Target, 2-oxo-4-hydroxy-4-carboxy-5-ureidoimidazoline decarboxylase from Actinomycetota: MRELPRELSADELAPLFSGRTRLVDELAARDNPLVIAEEVALALPEEDRFAALAAHPRIGERSPEQHGGDTDVLAELARLNEEYERRFGFAFVVFVDGRPREKLLPVLRERLGRTRDQELETGLRELCRIARSRWTRTT

Starting antibody Fv: VH: DVHLQESGPGLVKPSQSLSLTCYVTGYPINFRFISTWIRQFPGNKLEWMGYIIGPGLINYNPSLKNRISITRDTSKNQFFLKLNSVTAEDTASYYCAASFVKNGYPKHYWGQGTTLTVSS VL: QIVLTQSPAIMSASPGEKVTLTCSASSTVRSSYLYWYQQKPGSSPKLWIYSSSYLASGVPARFSGSGSGTSYSLTISSLEAEDGASYFCHQNTDHSKTFGGGTKLEIK

Backbone model:
């Protein structure tokens, strides 16, 4: 696993955050971008915080952190993810940490019960954890 | 291919409301889509008017906040501008614009603009 | 509300010249929130430079952007005839977004 770098270009950051968003451009201007990522993300204007989450693929879509699961679990995740997006207006973002998809169902159900402000913050923190994991696991 | 097209009346009388529609094709207006209105006055000055994003989160230019309404209808793939109590100073070209990330890249689209004249 | 000032309003230059357009902000603007737009007569503005220094898709390499804080510039290293247009800086900080008054670049 690679150590967190002192500098990353916007081109190197973009795949870690699933797109070239303002979060990526702001981080590229900073030292230790993956260390400070949450601080920078939470300080963005609201529209840019939404955009950072909007770039992330839905759970069950192609992603290096997501691994198989049966079709009933995938269907329920898709249904709950649609409900999440409808309720909050941004994607459900979770650092899977190697968990199978069926263990994410109770996480998604519990987070559906939170406030929109809580989920905006949680989603951004999870996005940053995913980005660090993507970096440290790249060989 | 994403396309935005403004539509409106061309001429509005003072004290009335102007209403514009932005027709969007090639991409759905969803939570990823930032729907924006900008206007350009005679003499080329540009003014950002406001946007709607996410679950219906709205942000308006403070100079317009008491007169402006931005709404959308995702089932028709359209978004709208209403500006109340217009005066001749609201004569401008009005643009709708879109921002979103597609396939990992930021995309920015503007309509061609429509001129709206406020005249008695 | 952050006021962006672009001077002069009209600038003339010949093909092959280096041209620098300036944008001055009334208060600090983060470089990642500073944009440049190009607008040709009869057309809508096009995003030209984003995050103060990154070229939008299809923008020729002769264009560059730089600056920080309250002072930003757009530079054309060797002017070409098709570069004649109005150029606007734009900032997107917090709850408001503002444009500069623009500089019209005329080709001699």
């Amino acid at each position: 696993m690679r150590e967190l770098p002192r500098e990353l270009s916007a081109d190197e950051l973009a795949p870690l955050f699933s797109g070239r968003t303002r979060l990526v451009d702001e981080l590229a201007a900073r030292d230790n971008p993956l260390v400070i990522a949450e601080e920078v993300a939470l300080a963005l204007p609201e529209e840019d915080r939404f955009a950072a989450l909007a770039a992330h693929p839905r759970i069950g879509e192609r992603s290096p952190e997501q691994h198989g699961g049966d079709t009933d679990v995938l269907a329920e995740l898709a249904r709950l993810n649609e409900e999440y997006e409808r309720r909050f207006g941004f994607a459900f973002v979770v650092f899977v940490d190697g968990r199978p998809r069926e263990k994410l169902l109770p996480v998604l159900r519990e987070r559906l019960g939170r406030t929109r402000d809580q989920e905006l913050e949680t989603g951004l923190r999870e996005l940053c954890r995913i980005a660090r994991s993507r970096w440290t696991r790249t060989t | 291919d994403v396309h935005l097209q403004e539509s409106g009346p061309g001429l509005v009388k003072p004290s009335q409301s102007l209403s514009l529609t932005c027709y969007v094709t090639g991409y759905p207006i969803n939570f990823r889509f930032i729907s924006t209105w900008i206007r350009q006055f005679p003499g080329n000055k540009l003014e950002w008017m406001g946007y709607i994003i996410g679950p219906g989160l709205i942000n308006y230019n403070p100079s317009l906040k008491n007169r402006i309404s931005i709404t959308r209808d995702t089932s028709k793939n359209q978004f709208f501008l209403k500006l109340n109590s217009v005066t001749a100073e609201d004569t401008a070209s009005y643009y709708c614009a879109a921002s979103f990330v597609k396939n990992g890249y930021p995309k920015h689209y503007w309509g061609q603009g429509t001129t709206l004249t406020v005249s008695s | 509300q952050i006021v962006l000032t672009q001077s002069p309003a009209i600038m003339s230059a010949s093909p092959g010249e280096k041209v620098t357009l300036t944008c001055s902000a009334s208060s600090t603007v983060r470089s990642s929130y500073l944009y440049w737009y190009q607008q040709k007569p009869g057309s809508s503005p096009k995003l030209w430079i984003y995050s103060s220094s990154y070229l939008a898709s299809g923008v020729p390499a002769r264009f560059s952007g730089s600056g920080s804080g309250t002072s930003y510039s757009l530079t054309i290293s060797s002017l070409e005839a098709e570069d004649g247009a109005s150029y606007f800086c734009h900032q997107n900080t917090d709850h408001s977004k503002t444009f500069g008054g623009g500089t019209k670049l005329e080709i001699k």

The site had three parts. VL and CDR-H3 met a charged stretch containing R20, R22, D25 and E26. CDR-H2 lay against a helix carrying acidic E46 and E47 and nonpolar F50, while CDR-H1 reached from A54 on that helix to the segment from E85 to A91.

Binder residues are marked VH or VL and numbered sequentially along each chain; unmarked residues belong to the target. Each candidate was compared with the template, the best design up to that point. All structures and shifts in binding were computed, and none was checked by experiment.

## Candidate 1: VH V101R and VL Y50F

With VH V101R and VL Y50F, predicted binding deteriorated sharply. In the template, VH V101 in CDR-H3 rested on A55, and framework residue VL Y50 grazed R20 and D25. The candidate could not be placed reliably, so its contacts were unknown. A long cation may have suited neither the space by A55 nor the arginines nearby, but the lost tyrosine hydroxyl could also have mattered.

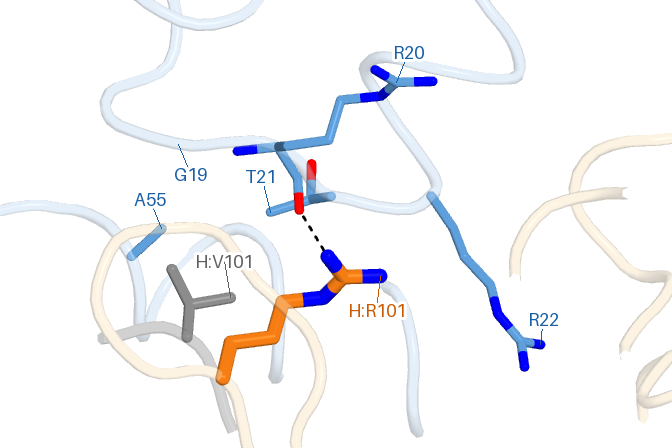
VH V101R beside G19 to R22 and A55, with the old side chain gray, the new one orange and target residues blue. Throughout, dashed lines are the polar contacts of just the one model drawn; the text follows the consensus of the predictions, so the two can differ.

## Candidate 2: VH P55V and VH G56D

Following VH P55V and VH G56D in CDR-H2, computed affinity increased. VH P55 had packed against F50, F88, G89 and R116, whereas valine only brushed the stretch from E85 to G89. Neither glycine nor aspartate at VH 56 held a steady contact. The contacts did not explain the gain, though replacing proline and glycine may have reshaped the loop. Both changes entered the template.

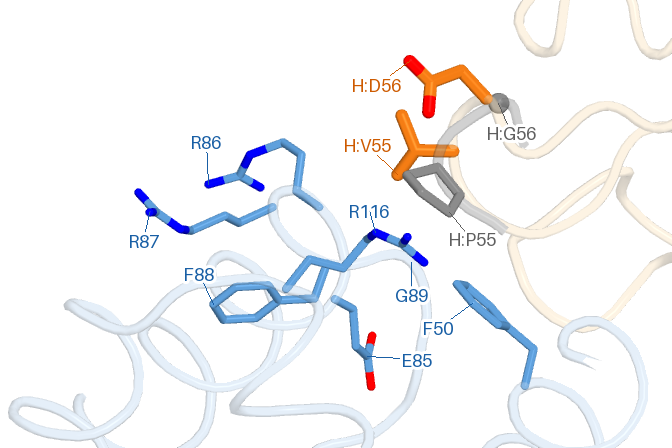
VH P55V and VH G56D with F50, E85 to G89 and R116.

## Candidate 3: VH V101A and VL Y54E

Once VH V101A and VL Y54E were in the sequence, predicted affinity was much lower. VH V101, now only skimming G19 to T21, gave way to an alanine with no lasting contact. VL Y54 in CDR-L2 had lain against R20, and glutamate did not engage that arginine despite its opposite charge. The VL S51 hydrogen bond to D25 also disappeared, as did packing on R22 and E26. Together, the smaller side chains seemed to loosen this side of the interface.

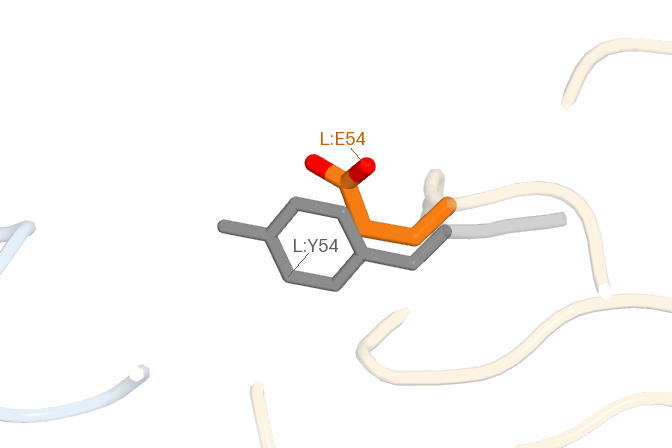
VL Y54E, with the old binder laid onto the new pose and no target residue close enough to draw.

## Candidate 4: VH G54Y and VL Y54N

Modelled binding by the VH G54Y and VL Y54N candidate trailed the template's by a wide margin. No dependable pose emerged. VH G54 in CDR-H2 had sat just against F50 and G89, where a tyrosine may have lacked room. Asparagine also removed the VL ring that covered R20, so either change could have been responsible.

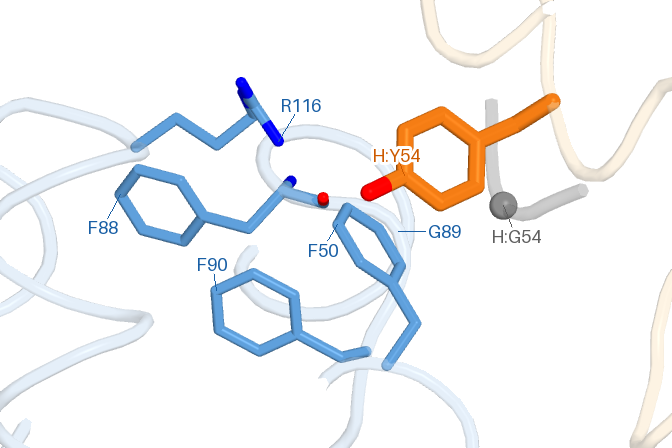
VH G54Y laid onto the earlier design's pose, near F50, F88 to F90 and R116.

## Candidate 5: VL S51L and VL D94E

VL S51L and VL D94E weakened predicted binding. Leucine in CDR-L2 still touched D25 but could not make serine's hydrogen bond to it. In CDR-L3, glutamate packed on P45 as aspartate had. Elsewhere, VL S32 stopped packing on E26 and VL Y35 on R22. Placing a hydrocarbon against a carboxylate was the likelier cost, although it was not tested alone.

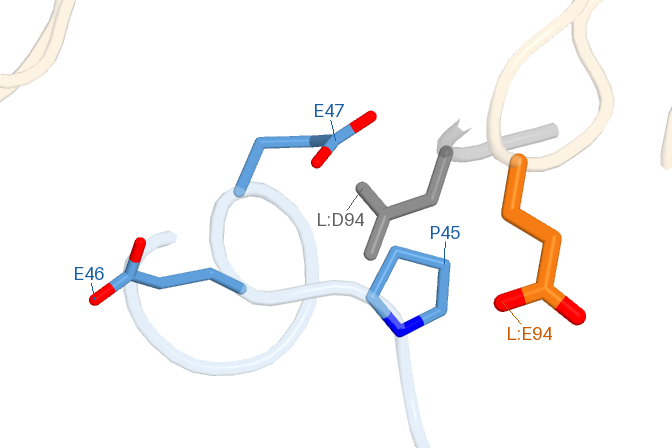
VL D94E beside P45, E46 and E47.

## Candidate 6: VH P106E and VL N92W

With VH P106E and VL N92W, the complex was expected to be far less stable. VH P106 in CDR-H3 had packed on R20; glutamate made only glancing contact with R20 and R22, without a salt bridge. Tryptophan in CDR-L3 pressed on R22 and E47, which asparagine had scarcely reached. The proline may have been needed to shape its loop, or the large ring may have sat poorly between charged groups.

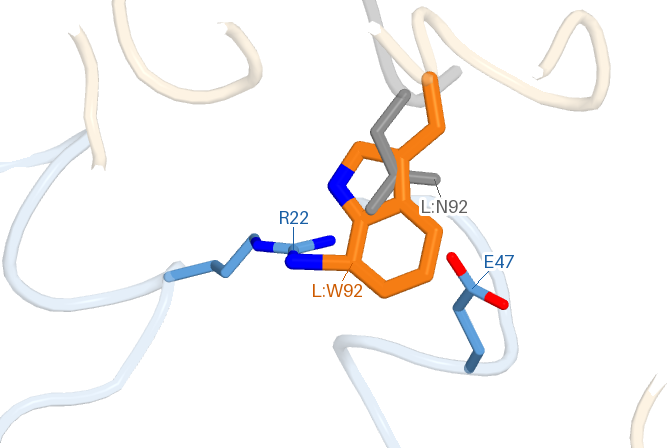
VL N92W with R22 and E47.

## Candidate 7: VH G104I

For VH G104I, predicted binding deteriorated. This CDR-H3 glycine had formed a backbone-to-backbone hydrogen bond with R20. Isoleucine lost that bond and only grazed R20 and D25. VL packing on R20, D25 and E26 also fell away, despite new VH contacts elsewhere. A branched side chain probably prevented the close backbone approach that glycine allowed.

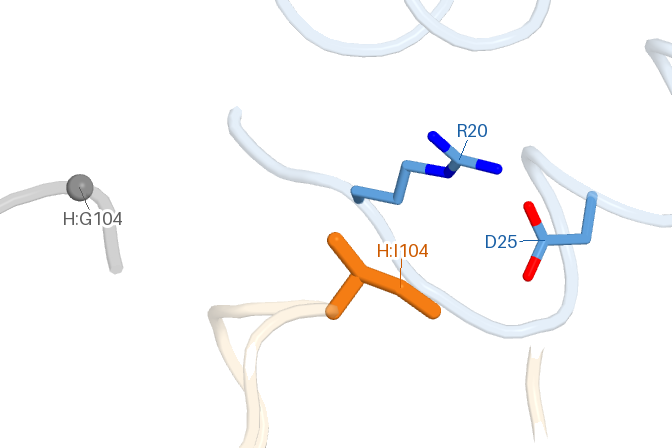
VH G104I near R20 and D25, with the old binder laid onto the new pose.

## Candidate 8: VH I53F

After VH I53F, computed affinity increased greatly. The CDR-H2 isoleucine had only just reached E47 and F50, whereas phenylalanine packed against F50 and A51. VH R32 gained a hydrogen bond to the H56 backbone, and VH V55 and VH L57 settled on G89 and E47, respectively, although VL Y35 left R22. The larger ring appeared to fill a nonpolar patch that isoleucine had left partly open. This candidate became the template.

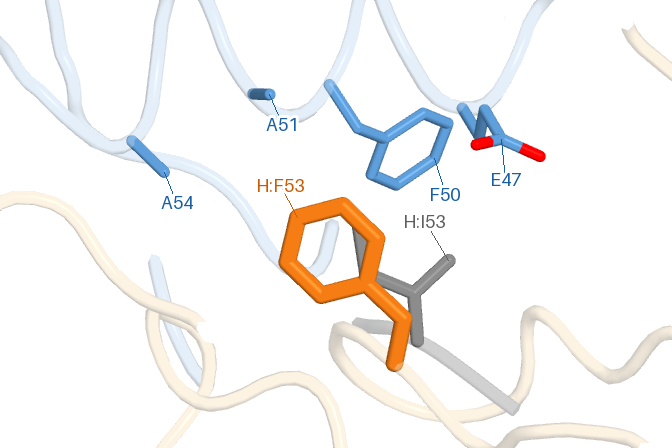
VH I53F with E47, F50, A51 and A54.

## Candidate 9: VH V55R and VL R30K

Once VH V55R and VL R30K were introduced, predicted affinity was lower. Arginine at VH 55 exchanged valine's packing on R86 and G89 for a hydrogen bond to the R87 backbone. Lysine in CDR-L1 preserved the salt bridge to E26, while VL Y33 lost its packing on P45. Adding positive charge beside R86 and R87 was a plausible cost.

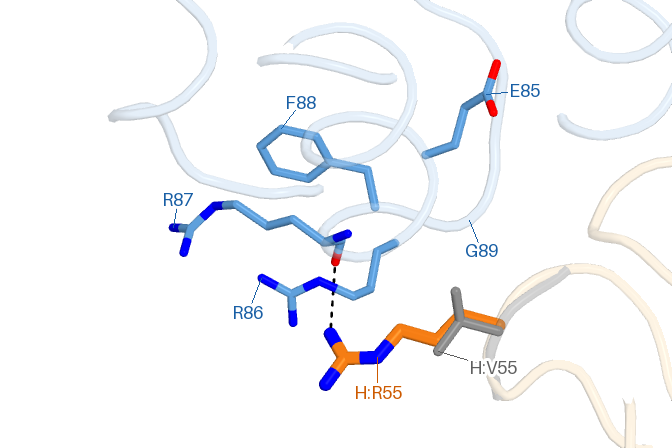
VH V55R beside E85 to G89.

## Candidate 10: VL Y33Q and VL D94T

Modelled binding with VL Y33Q and VL D94T fell far short of the template's. VL Y33 in CDR-L1 had packed on R22 and P45 and hydrogen-bonded to D48. VL D94 had touched P45, close to the like charge of E47. No trustworthy pose was found for the candidate. Losing a ring that supplied both packing and a hydrogen bond may have outweighed any relief from removing that charge.

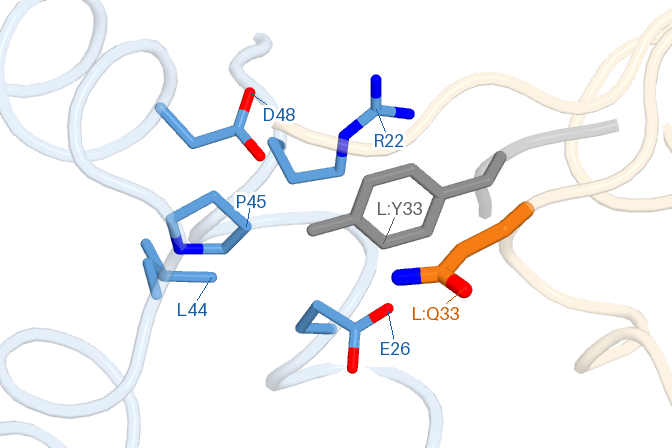
VL Y33Q laid onto the earlier design's pose, near R22, E26, L44, P45 and D48.

## Candidate 11: VH I34K and VL Y50Q

VH I34K and VL Y50Q strengthened predicted binding. VH I34 in CDR-H1 had made no steady contact, but lysine lay along E47 and formed a salt bridge with it. VL D94 also no longer sat close to E47. Glutamine at VL 50 gave up tyrosine's packing on R20 and only brushed D25. The new charge pair was the most plausible source of the gain, though it was not isolated. Both changes were carried forward.

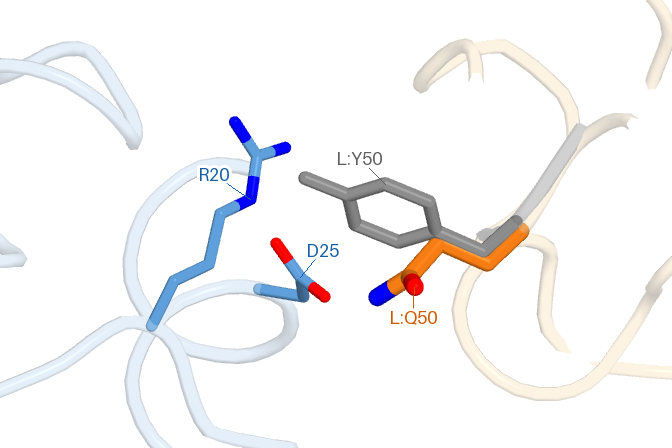
VL Y50Q with R20 and D25.

## Candidate 12: VL R30K

With VL R30K alone, the complex was expected to be about as stable as before. Lysine kept the salt bridge to E26 but not arginine's packing on it, and VL N92 lost a hydrogen bond to R22. Either cation seemed adequate here. This pointed to VH V55R as the liability in candidate 9, although the templates differed. The change was not kept.

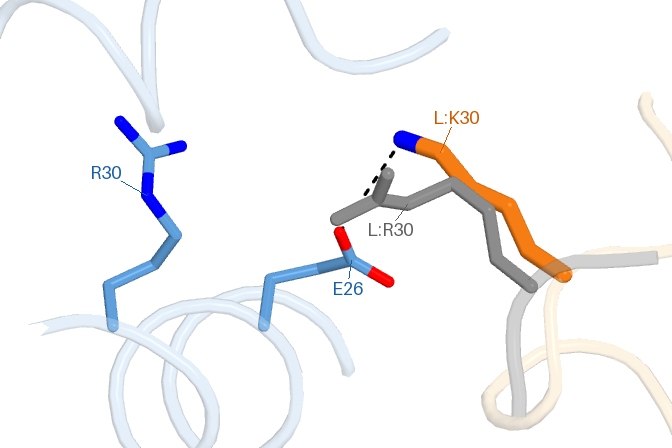
VL R30K with target residues E26 and R30.

## Candidate 13: VH K34Y and VL N92D

For VH K34Y and VL N92D, predicted binding worsened. Tyrosine gave up the salt bridge to E47 and made only slight contact with E47 and A51. Aspartate replaced the VL N92 hydrogen bond to R22 with a salt bridge and a backbone hydrogen bond. VH D56 also paired with R116, but some contacts with E46, E26 and R22 were lost elsewhere. The new charge pairs apparently did not compensate, consistent with a useful role for VH K34.

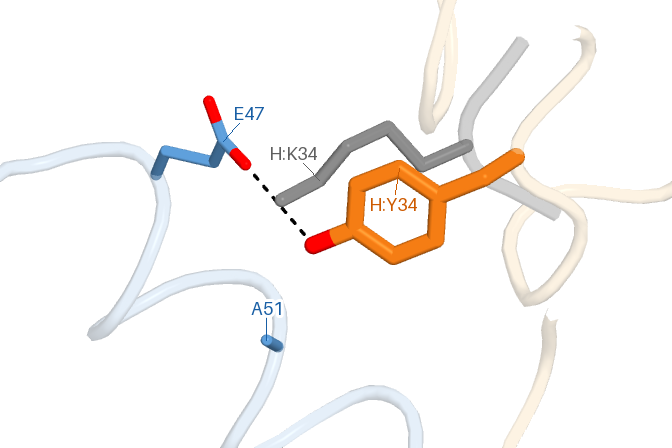
VH K34Y beside E47 and A51.

## Candidate 14: VH R32F

Following VH R32F, computed affinity decreased steeply. The CDR-H1 arginine had hydrogen-bonded to the backbone of A54 and H56. Phenylalanine could not, and instead packed on A54, R58, E85, F90 and A91, while neighbouring VH F31 lost A54, F90 and A91. The new ring seemed to displace an existing one, sacrificing the hydrogen bonds for little added packing.

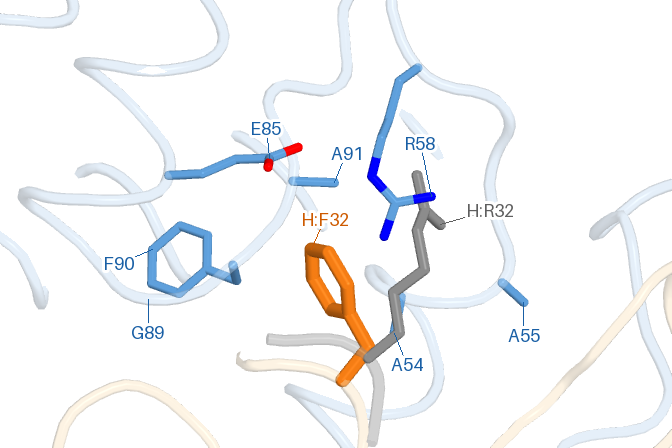
VH R32F with A54, A55, R58, E85 and G89 to A91.

## The resulting design

Candidate 11 was the best overall, with a confidently modelled interface and far stronger predicted binding than the start. It carried VH I34K, VH I53F, VH P55V, VH G56D and VL Y50Q.

Its sequence: VH: DVHLQESGPGLVKPSQSLSLTCYVTGYPINFRFKSTWIRQFPGNKLEWMGYIFGVDLINYNPSLKNRISITRDTSKNQFFLKLNSVTAEDTASYYCAASFVKNGYPKHYWGQGTTLTVSS VL: QIVLTQSPAIMSASPGEKVTLTCSASSTVRSSYLYWYQQKPGSSPKLWIQSSSYLASGVPARFSGSGSGTSYSLTISSLEAEDGASYFCHQNTDHSKTFGGGTKLEIK

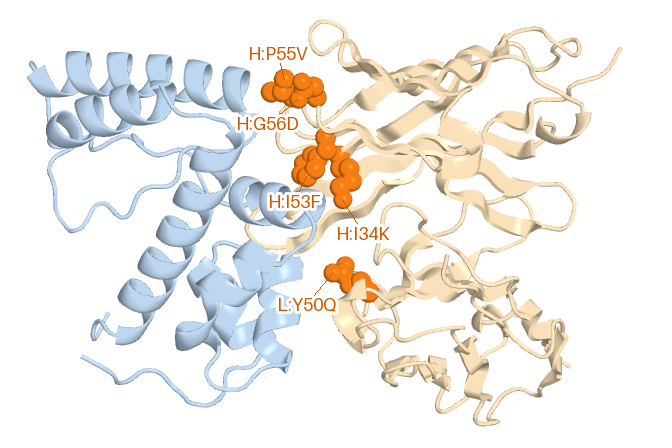
The whole final complex, with the target pale blue, the binder pale orange and side chains that differ from the start as orange spheres.

The predictions favored an aromatic ring at VH 53 against F50 and A51, the clearest gain from a single change. They also favored arginine at VH 32 for the backbone of A54 and H56, with VH F31 left in place against F90 and A91. Glycine at VH 104 suited the close approach to R20.

The target's acids were best met by cations or hydrogen-bond donors: VH K34 and VH Y51 at E47, arginine or lysine at VL 30 for E26, VL S51 at D25 and VL Y33 at D48. Much of that evidence came from paired changes or retained contacts, as did the case for keeping VH V101, VH P106 and the VL Y54 ring on R20.

The predictions argued against bulk at VH 104 and a second phenylalanine beside VH F31. More tentatively, they disfavored a large side chain at VH 54, a cation at VH 55, and nonpolar replacements for the groups that hydrogen-bonded to the target's acids.